# Mutations in a nanobody designed against Mucorales GTP-binding protein 8

The target was GTP-binding protein 8 from Mucorales.

Target sequence: MDQAPDLQGRPEVAFVGRSNVGKSTLINTLTNNSKLVKTSSKPGHTRLLNFFNLGNQLTLVDMPGYGYRSKAEWGDLILDYLNTRRQLKRLFLLIDPVAGIKETDKMLIKQLDIQAVSFQVILTKRDKLSDEEFHRSRSSIEEYLAEESICCYPQLLVTGKKRKSKPGDAEYMEQELTRVKCAILSAAQLI

Starting nanobody, numbered sequentially along the chain: QGQLVESGGGLVQPGGSLRLSCADAGDNFSSYNYAWYRQAPGKERELVARINVIGRTGYADFVKGRFTISRDNAKSTLYLQMNSLKPEDTAMYYCARNDGRPVGQLYWGQGTRVTVSA

Folding the sequences together gives this model.
């Protein structure tokens, strides 16, 4: 395994979304069965971010939700992060398909395009929608992204709670989680 | 995988015009979304214009109707027509494509320099 130069940090992927979008649940799921260790907060502007090391090969960055801060404060945080973290390989934008894409999501998507930051959308809370409702919401979101973004990774990802009463749902949701893990590793160029 | 090759940059006076070209040899040009970005000395790279596979365009606010992005699928070439140029348009201009699956990351050209000065 070749060692990266000291001036380059471990590759990073970041998670962002509206408050209550399901980000904490996903991050807990991703960290639950691995040798991830939460590091202390970084100095300076990034001290508001939570950093998790995954097997000493990659860092997961948890951004604060943009429903609980003023737009100016959150904007400063994301701009500082984007301007200072050259290790960032992909930003995962969590969207609740019940709510759909909101204006704050659109503002972030435009900023990511401006900064040429690769991002990929994760649709959360799959369990809250029927198949028809989900496919309708997913199609609407896909159309927006295809029309309005250049930096969006085309494959959408899906997360949600397992539905005990639906046959095959546990296997389906586990396959979707595996796809999320693969996307993270691919973005970090570990596979 | 093809190489993106920009051309058409140069020195121009304020108020002048330039037409940038980006050739995408060896790839399936008609299947990709394209964009022009620019980077001025000491500044971050910023989006100038984008165009998708069906020809819909988008522009940065600073463009204000002065620039037009277009694509010619038959020639596998992306263009940026730049009119009413100002000194603040001085930058290295890059074309980029979104390769779609599976990478999800922009593929960049080498850039062409535009200098706007008297």

All structures and binding outcomes here were computed rather than measured.

## G100K and L106H

Together, G100K and L106H in CDR3 improved predicted binding over the starting design, and this mutant became the running best. Lysine, like glycine, only grazed target P154, and histidine replaced leucine against target C151. Elsewhere, binder N33 gained a hydrogen bond to the backbone of target A146, while binder R50, R56 and N98 lost contacts. Neither mutation could be credited alone.

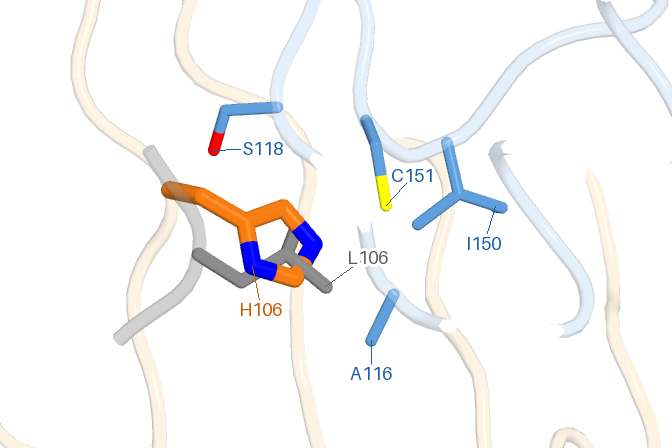
L106H near target A116, S118, I150 and C151, with the old side chain gray, the new one orange and target residues blue. These views use one predicted model apiece and draw its polar contacts as dashes; the description keeps to bonds found in a majority of the models.

## Y34M

The predicted interaction benefited from Y34M in CDR1, and the mutation was carried forward. Tyrosine and methionine both only brushed target I150, so the contacts did not explain the gain.

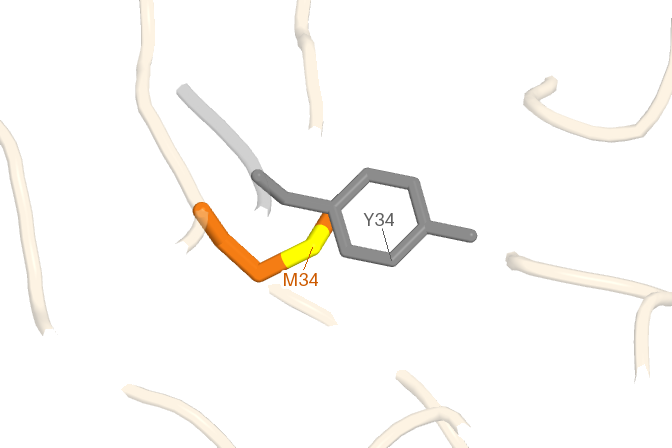
Y34M, with no target residue close enough to draw.

## V103G and H106L

With V103G and H106L in CDR3, the binder was predicted to grip the target far worse, and both were discarded. Neither original residue held a steady contact in this model of the running best. Glycine grazed target R90, S118 and S186, and leucine lay against target A116, I150 and C151. However, binder N33 lost its hold on target E147, and binder Y37 left target I150, which may have outweighed the new packing.

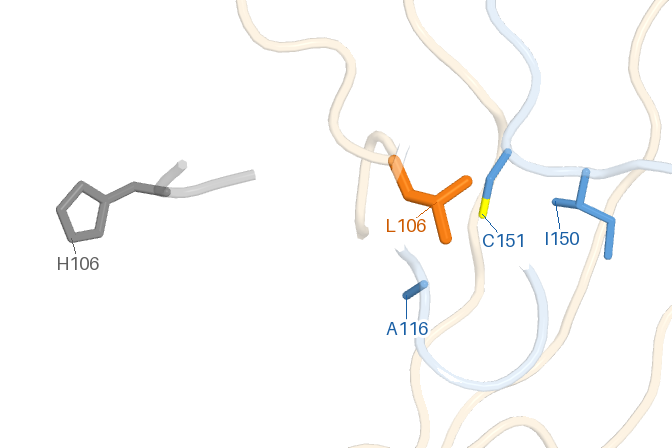
H106L near target A116, I150 and C151, with the old binder overlaid on the new pose.

## H106L

Predicted binding after H106L alone was far weaker, so histidine stayed. The mutant could not be placed reliably on the target. This reversion showed that the predictions preferred the polar histidine ring to leucine, though no steady contact explained why.

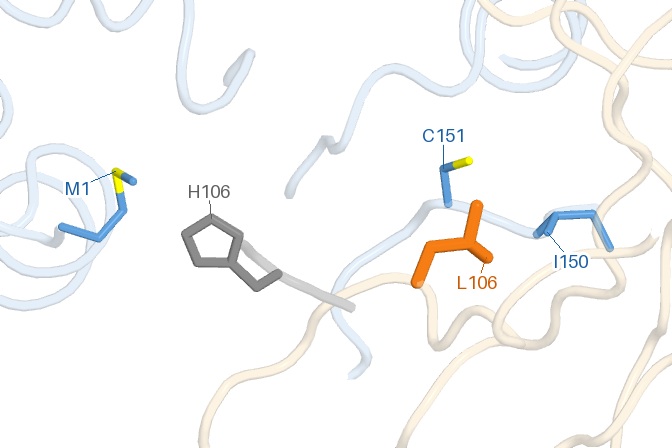
H106L overlaid on the earlier pose, near target M1, I150 and C151.

## N98M

N98M in CDR3 was a large predicted regression from the running best and was dropped. Asparagine had hydrogen-bonded to the backbone of target A146 and S149 while resting against I150. Methionine kept only the I150 contact, the binder shifted, and binder N33 lost its own backbone bonds. Removing the amide probably disrupted a polar network along this stretch.

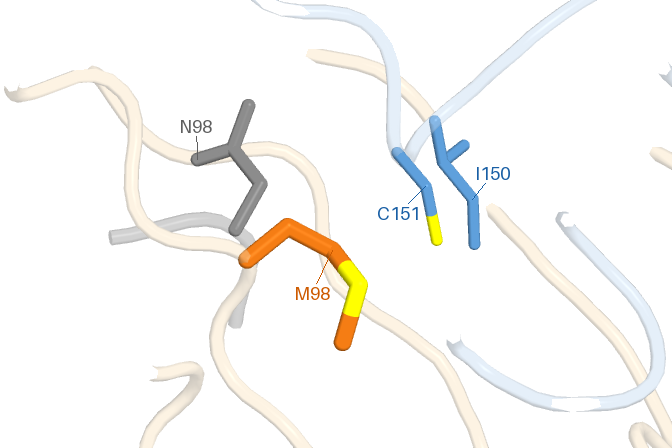
N98M near target I150 and C151, with the old binder overlaid on the new pose.

## M34D and Q105L

The modelled interaction suffered greatly from M34D in CDR1 with Q105L in CDR3, and neither was kept. The original residues had only skimmed target I150 and Q189, respectively, and the mutant had no dependable pose. A charge at position 34 may have disturbed the nanobody's own packing, but the two effects were not separated.

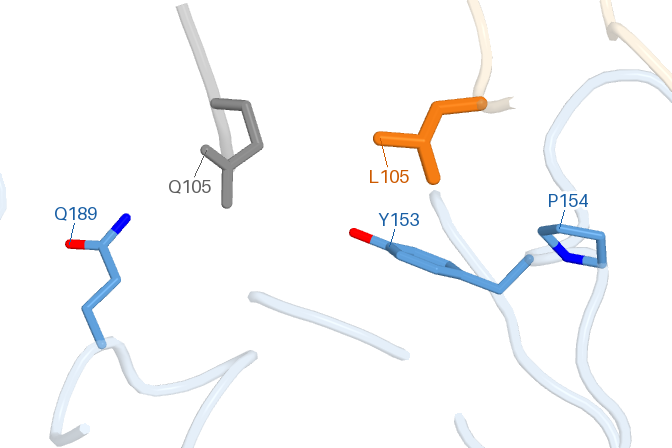
Q105L overlaid on the earlier pose, near target Y153, P154 and Q189.

## R50H

With R50H in CDR2, the binder was expected to grip far worse, so arginine remained. It had formed a salt bridge with target D113, hydrogen-bonded to the E148 backbone and leaned on I150. Histidine, shorter and mostly neutral, probably could not span these partners, and no reliable pose emerged.

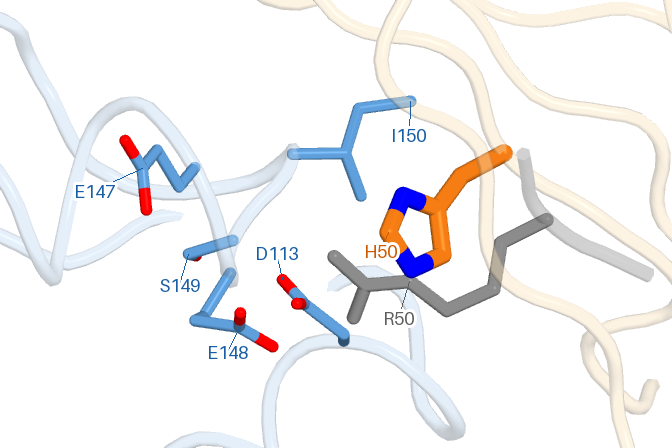
R50H near target D113, E148 and I150.

## I54R and Q105R

Computed binding after I54R in CDR2 and Q105R in CDR3 was stronger, and both joined the running best. Where isoleucine had scarcely reached target E147, binder R54 lay against it and formed a salt bridge. Position 105 went from grazing target Q189 to having no steady contact. The new charge pair was a plausible cause, although the mutations were tested together.

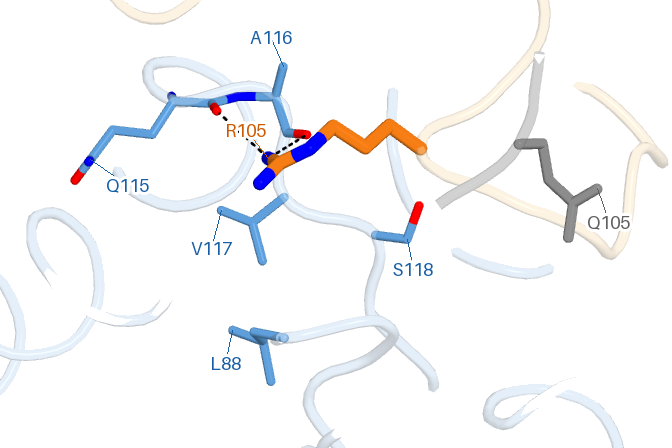
Q105R near target L88, Q115, A116 and S118, with the old binder overlaid on the new pose.

## P102D

P102D in CDR3 brought essentially no predicted change from the running best and was not adopted. Proline had no consistent partner and aspartate only brushed target Q155, suggesting a peripheral position.

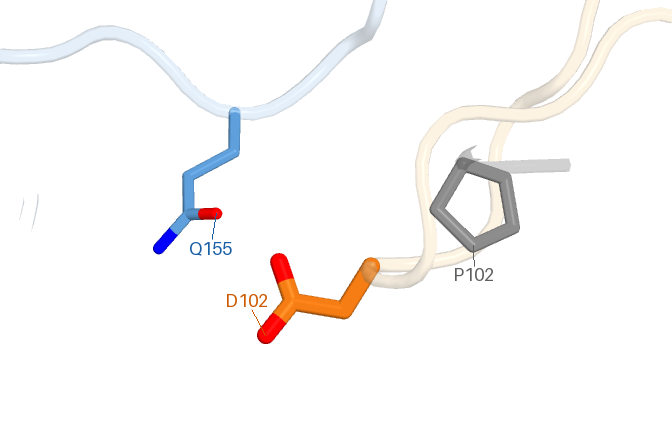
P102D near target Q155, with the old binder overlaid on the new pose.

## N98M and H106L

The predicted interaction suffered when N98M and H106L were combined, and the pair was rejected. Methionine exchanged asparagine's contact with target I150 for C151, C152 and Y153, while leucine met target C151 as histidine had. The broader nonpolar contact apparently did not replace what the polar residues provided.

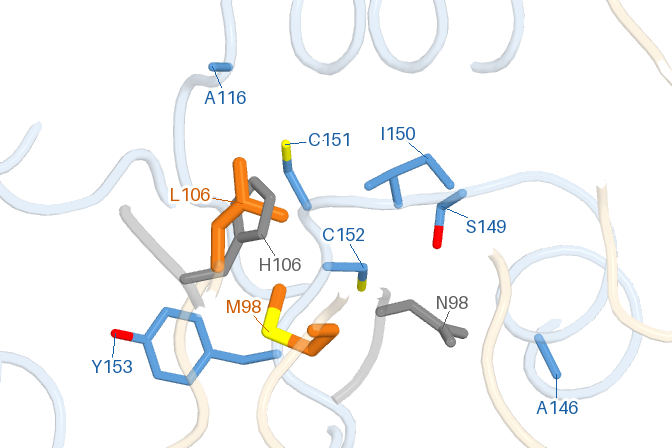
N98M and H106L near target I150, C151, C152 and Y153.

## K100Y

With K100Y in CDR3, the modelled grip was worse, so lysine stayed. Lysine had only grazed target P154, whereas tyrosine lay along target C152, Y153 and P154, with a backbone hydrogen bond to Y153. The binder shifted, however, and despite other gains, its N33, A35 and Y37 lost contacts with target A146, I150 and D113, respectively. Accommodating the ring seemed to cost more than it returned.

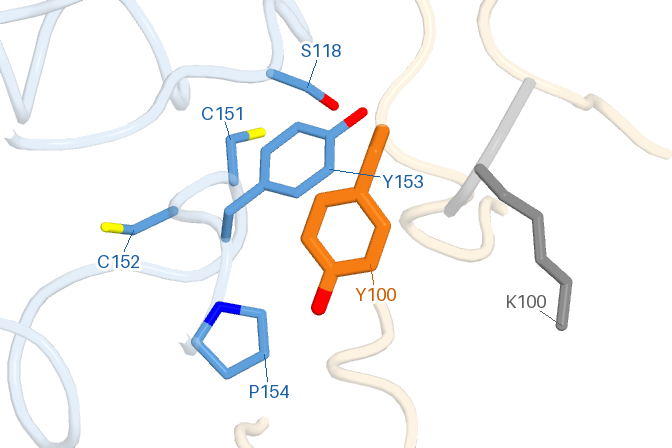
K100Y near target C152, Y153 and P154, with the old binder overlaid on the new pose.

## N33T and R54Y

Predicted binding after N33T in CDR1 and R54Y in CDR2 was far weaker, and both were discarded. Asparagine had hydrogen-bonded to the backbone of target A146, E147 and S149, where a helix ends and backbone groups tend to be exposed. The shorter threonine reached only A146. Tyrosine still lay against target E147 but could not form arginine's salt bridge. Either loss could have contributed.

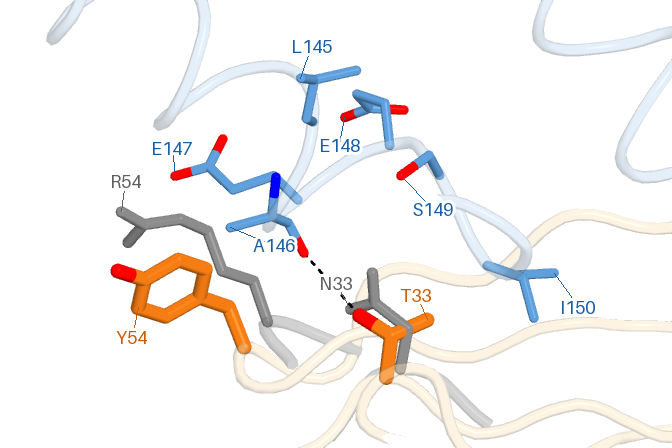
N33T and R54Y near target A146, E147, E148 and S149.

## R54N and H106L

R54N with H106L was a large computed regression and was not kept. The short, neutral asparagine lost the salt bridge and hardly reached target E147. Leucine added target I150 to histidine's C151 contact, but binder Y37 no longer rested against target D113. Since H106L had been unfavorable alone, the lost charge pair was not necessarily the main cause.

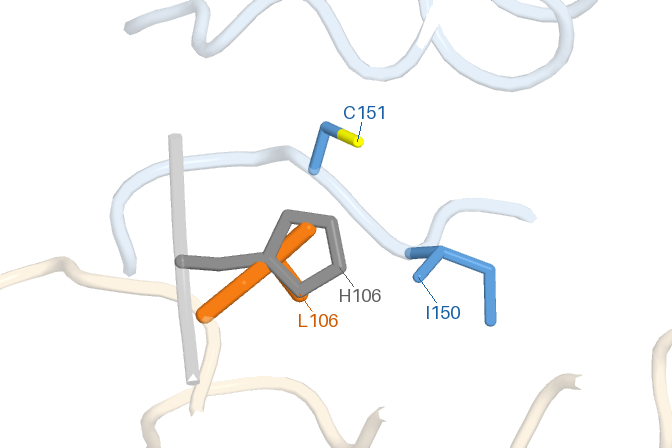
H106L near target I150 and C151.

## R54Y and P102Y

The modelled interaction suffered with R54Y and P102Y, and the running best stood. Tyrosine at 54 again kept the packing on target E147 without the salt bridge, while position 102 still had no steady partner. Binder K100 settled against target P154, and binder H106 left target C151. The result was consistent with a preference for positive charge at 54.

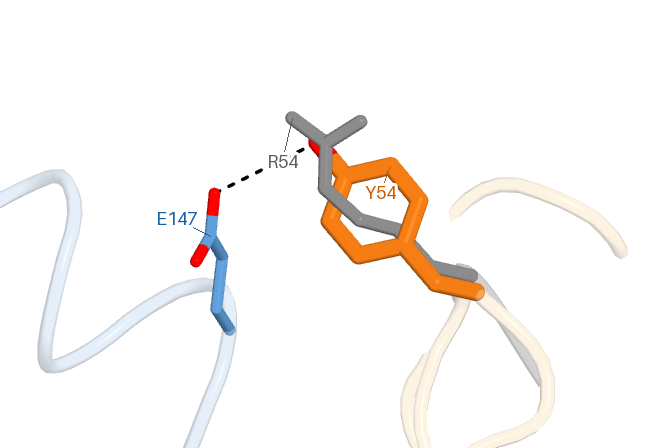
R54Y beside target E147.

## R54Y and N98I

With R54Y and N98I, the binder was predicted to grip far worse, and neither was retained. The mutant had no trustworthy pose. It lacked both the charge facing target E147 and the amide beside target I150, and those losses may have compounded.

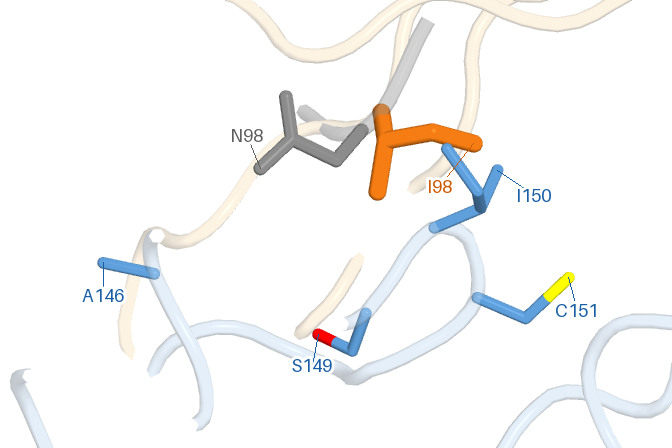
N98I overlaid on the earlier pose, near target A146, S149, I150 and C151.

## R56K and R105Q

Computed binding after R56K in CDR2 and R105Q in CDR3 was weaker, so both arginines stayed. Lysine preserved the salt bridge with target E148, and neither residue at 105 had a steady contact. The pose moved and binder H106 lost target C151, but contacts at the mutated positions did not explain the decline.

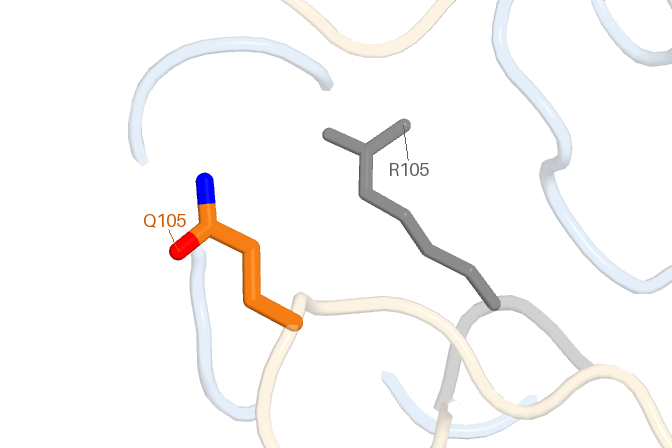
R105Q, with the old binder overlaid on the new pose and no target residue close enough to draw.

## A35Y

A35Y in CDR1 was a large predicted regression and was rejected. The alanine methyl had sat directly against target I150, probably leaving no room for an aromatic ring. The mutant could not be positioned with confidence.

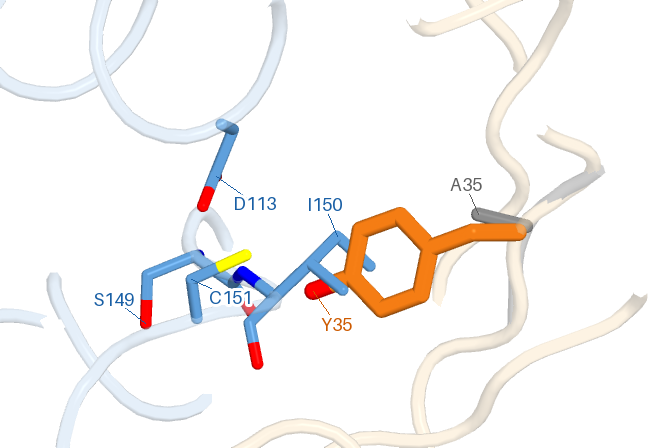
A35Y overlaid on the earlier pose, near target D113, S149, I150 and C151.

## V103Y and G104Y

The predicted interaction was essentially unaffected by V103Y and G104Y in CDR3, which were not adopted. Neither original residue had a steady partner. Binder Y103 only skimmed target S118 and Y153, and binder Y104 skimmed target S186 and Q189, suggesting a tolerant edge. Binder N98 gained a hydrogen bond to the backbone of target S149 without evident benefit.

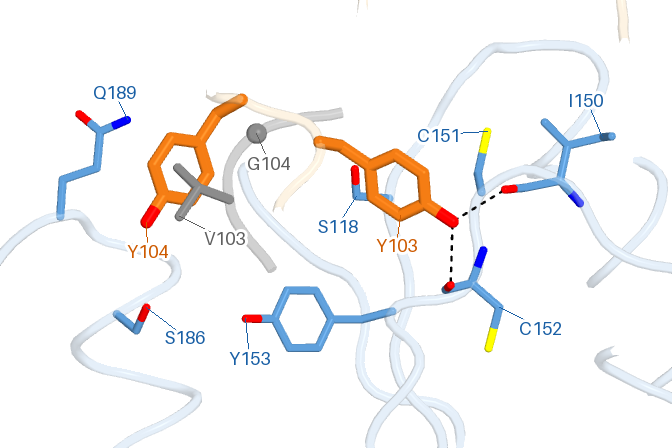
V103Y and G104Y near target S118, Y153, S186 and Q189, with the old binder overlaid on the new pose.

## Y34M, I54R, G100K, Q105R and L106H combined

The best design carried these five mutations. It was predicted to bind far better than the starting nanobody, with moderate confidence in its modelled interface.

Final sequence: QGQLVESGGGLVQPGGSLRLSCADAGDNFSSYNMAWYRQAPGKERELVARINVRGRTGYADFVKGRFTISRDNAKSTLYLQMNSLKPEDTAMYYCARNDKRPVGRHYWGQGTRVTVSA

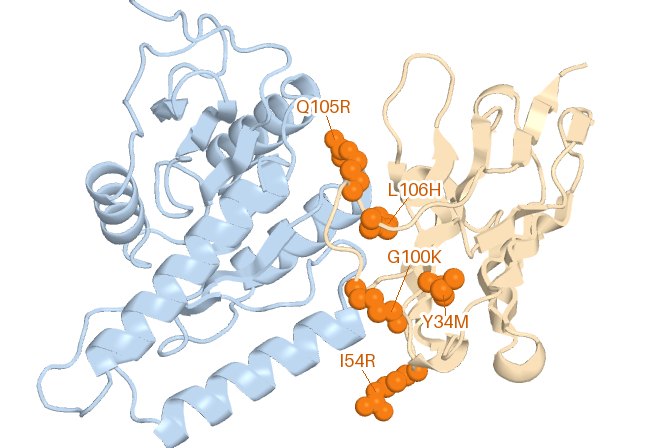
The final complex, with the target pale blue, the binder pale orange and the mutated side chains as orange spheres.

The predictions favored a binder that met the target's acidic residues with long, positive side chains: R50 for target D113, R54 for target E147 and R56 for target E148. They also favored asparagine near the backbone of target A146 to S149, where binder N33 and N52 formed hydrogen bonds, as did N98 in some models. Target I150 suited a small alanine at binder position 35, alongside N98, and histidine was preferred to leucine at 106, beside target C151.

The framework completed the modelled interface but was never mutated. Binder Y37 and W108 lay against target A116, binder L47 paired with the backbone of target I114, and binder E44 formed a salt bridge with target R86.

The predictions disfavored bulk at binder position 35, histidine at 50, nonpolar replacements at 98, tyrosine at 100, and combinations that removed the charge at 54 or placed aspartate at 34. Light contacts added at 102 to 104 brought no predicted gain, and extra packing did not help when established contacts were lost with it.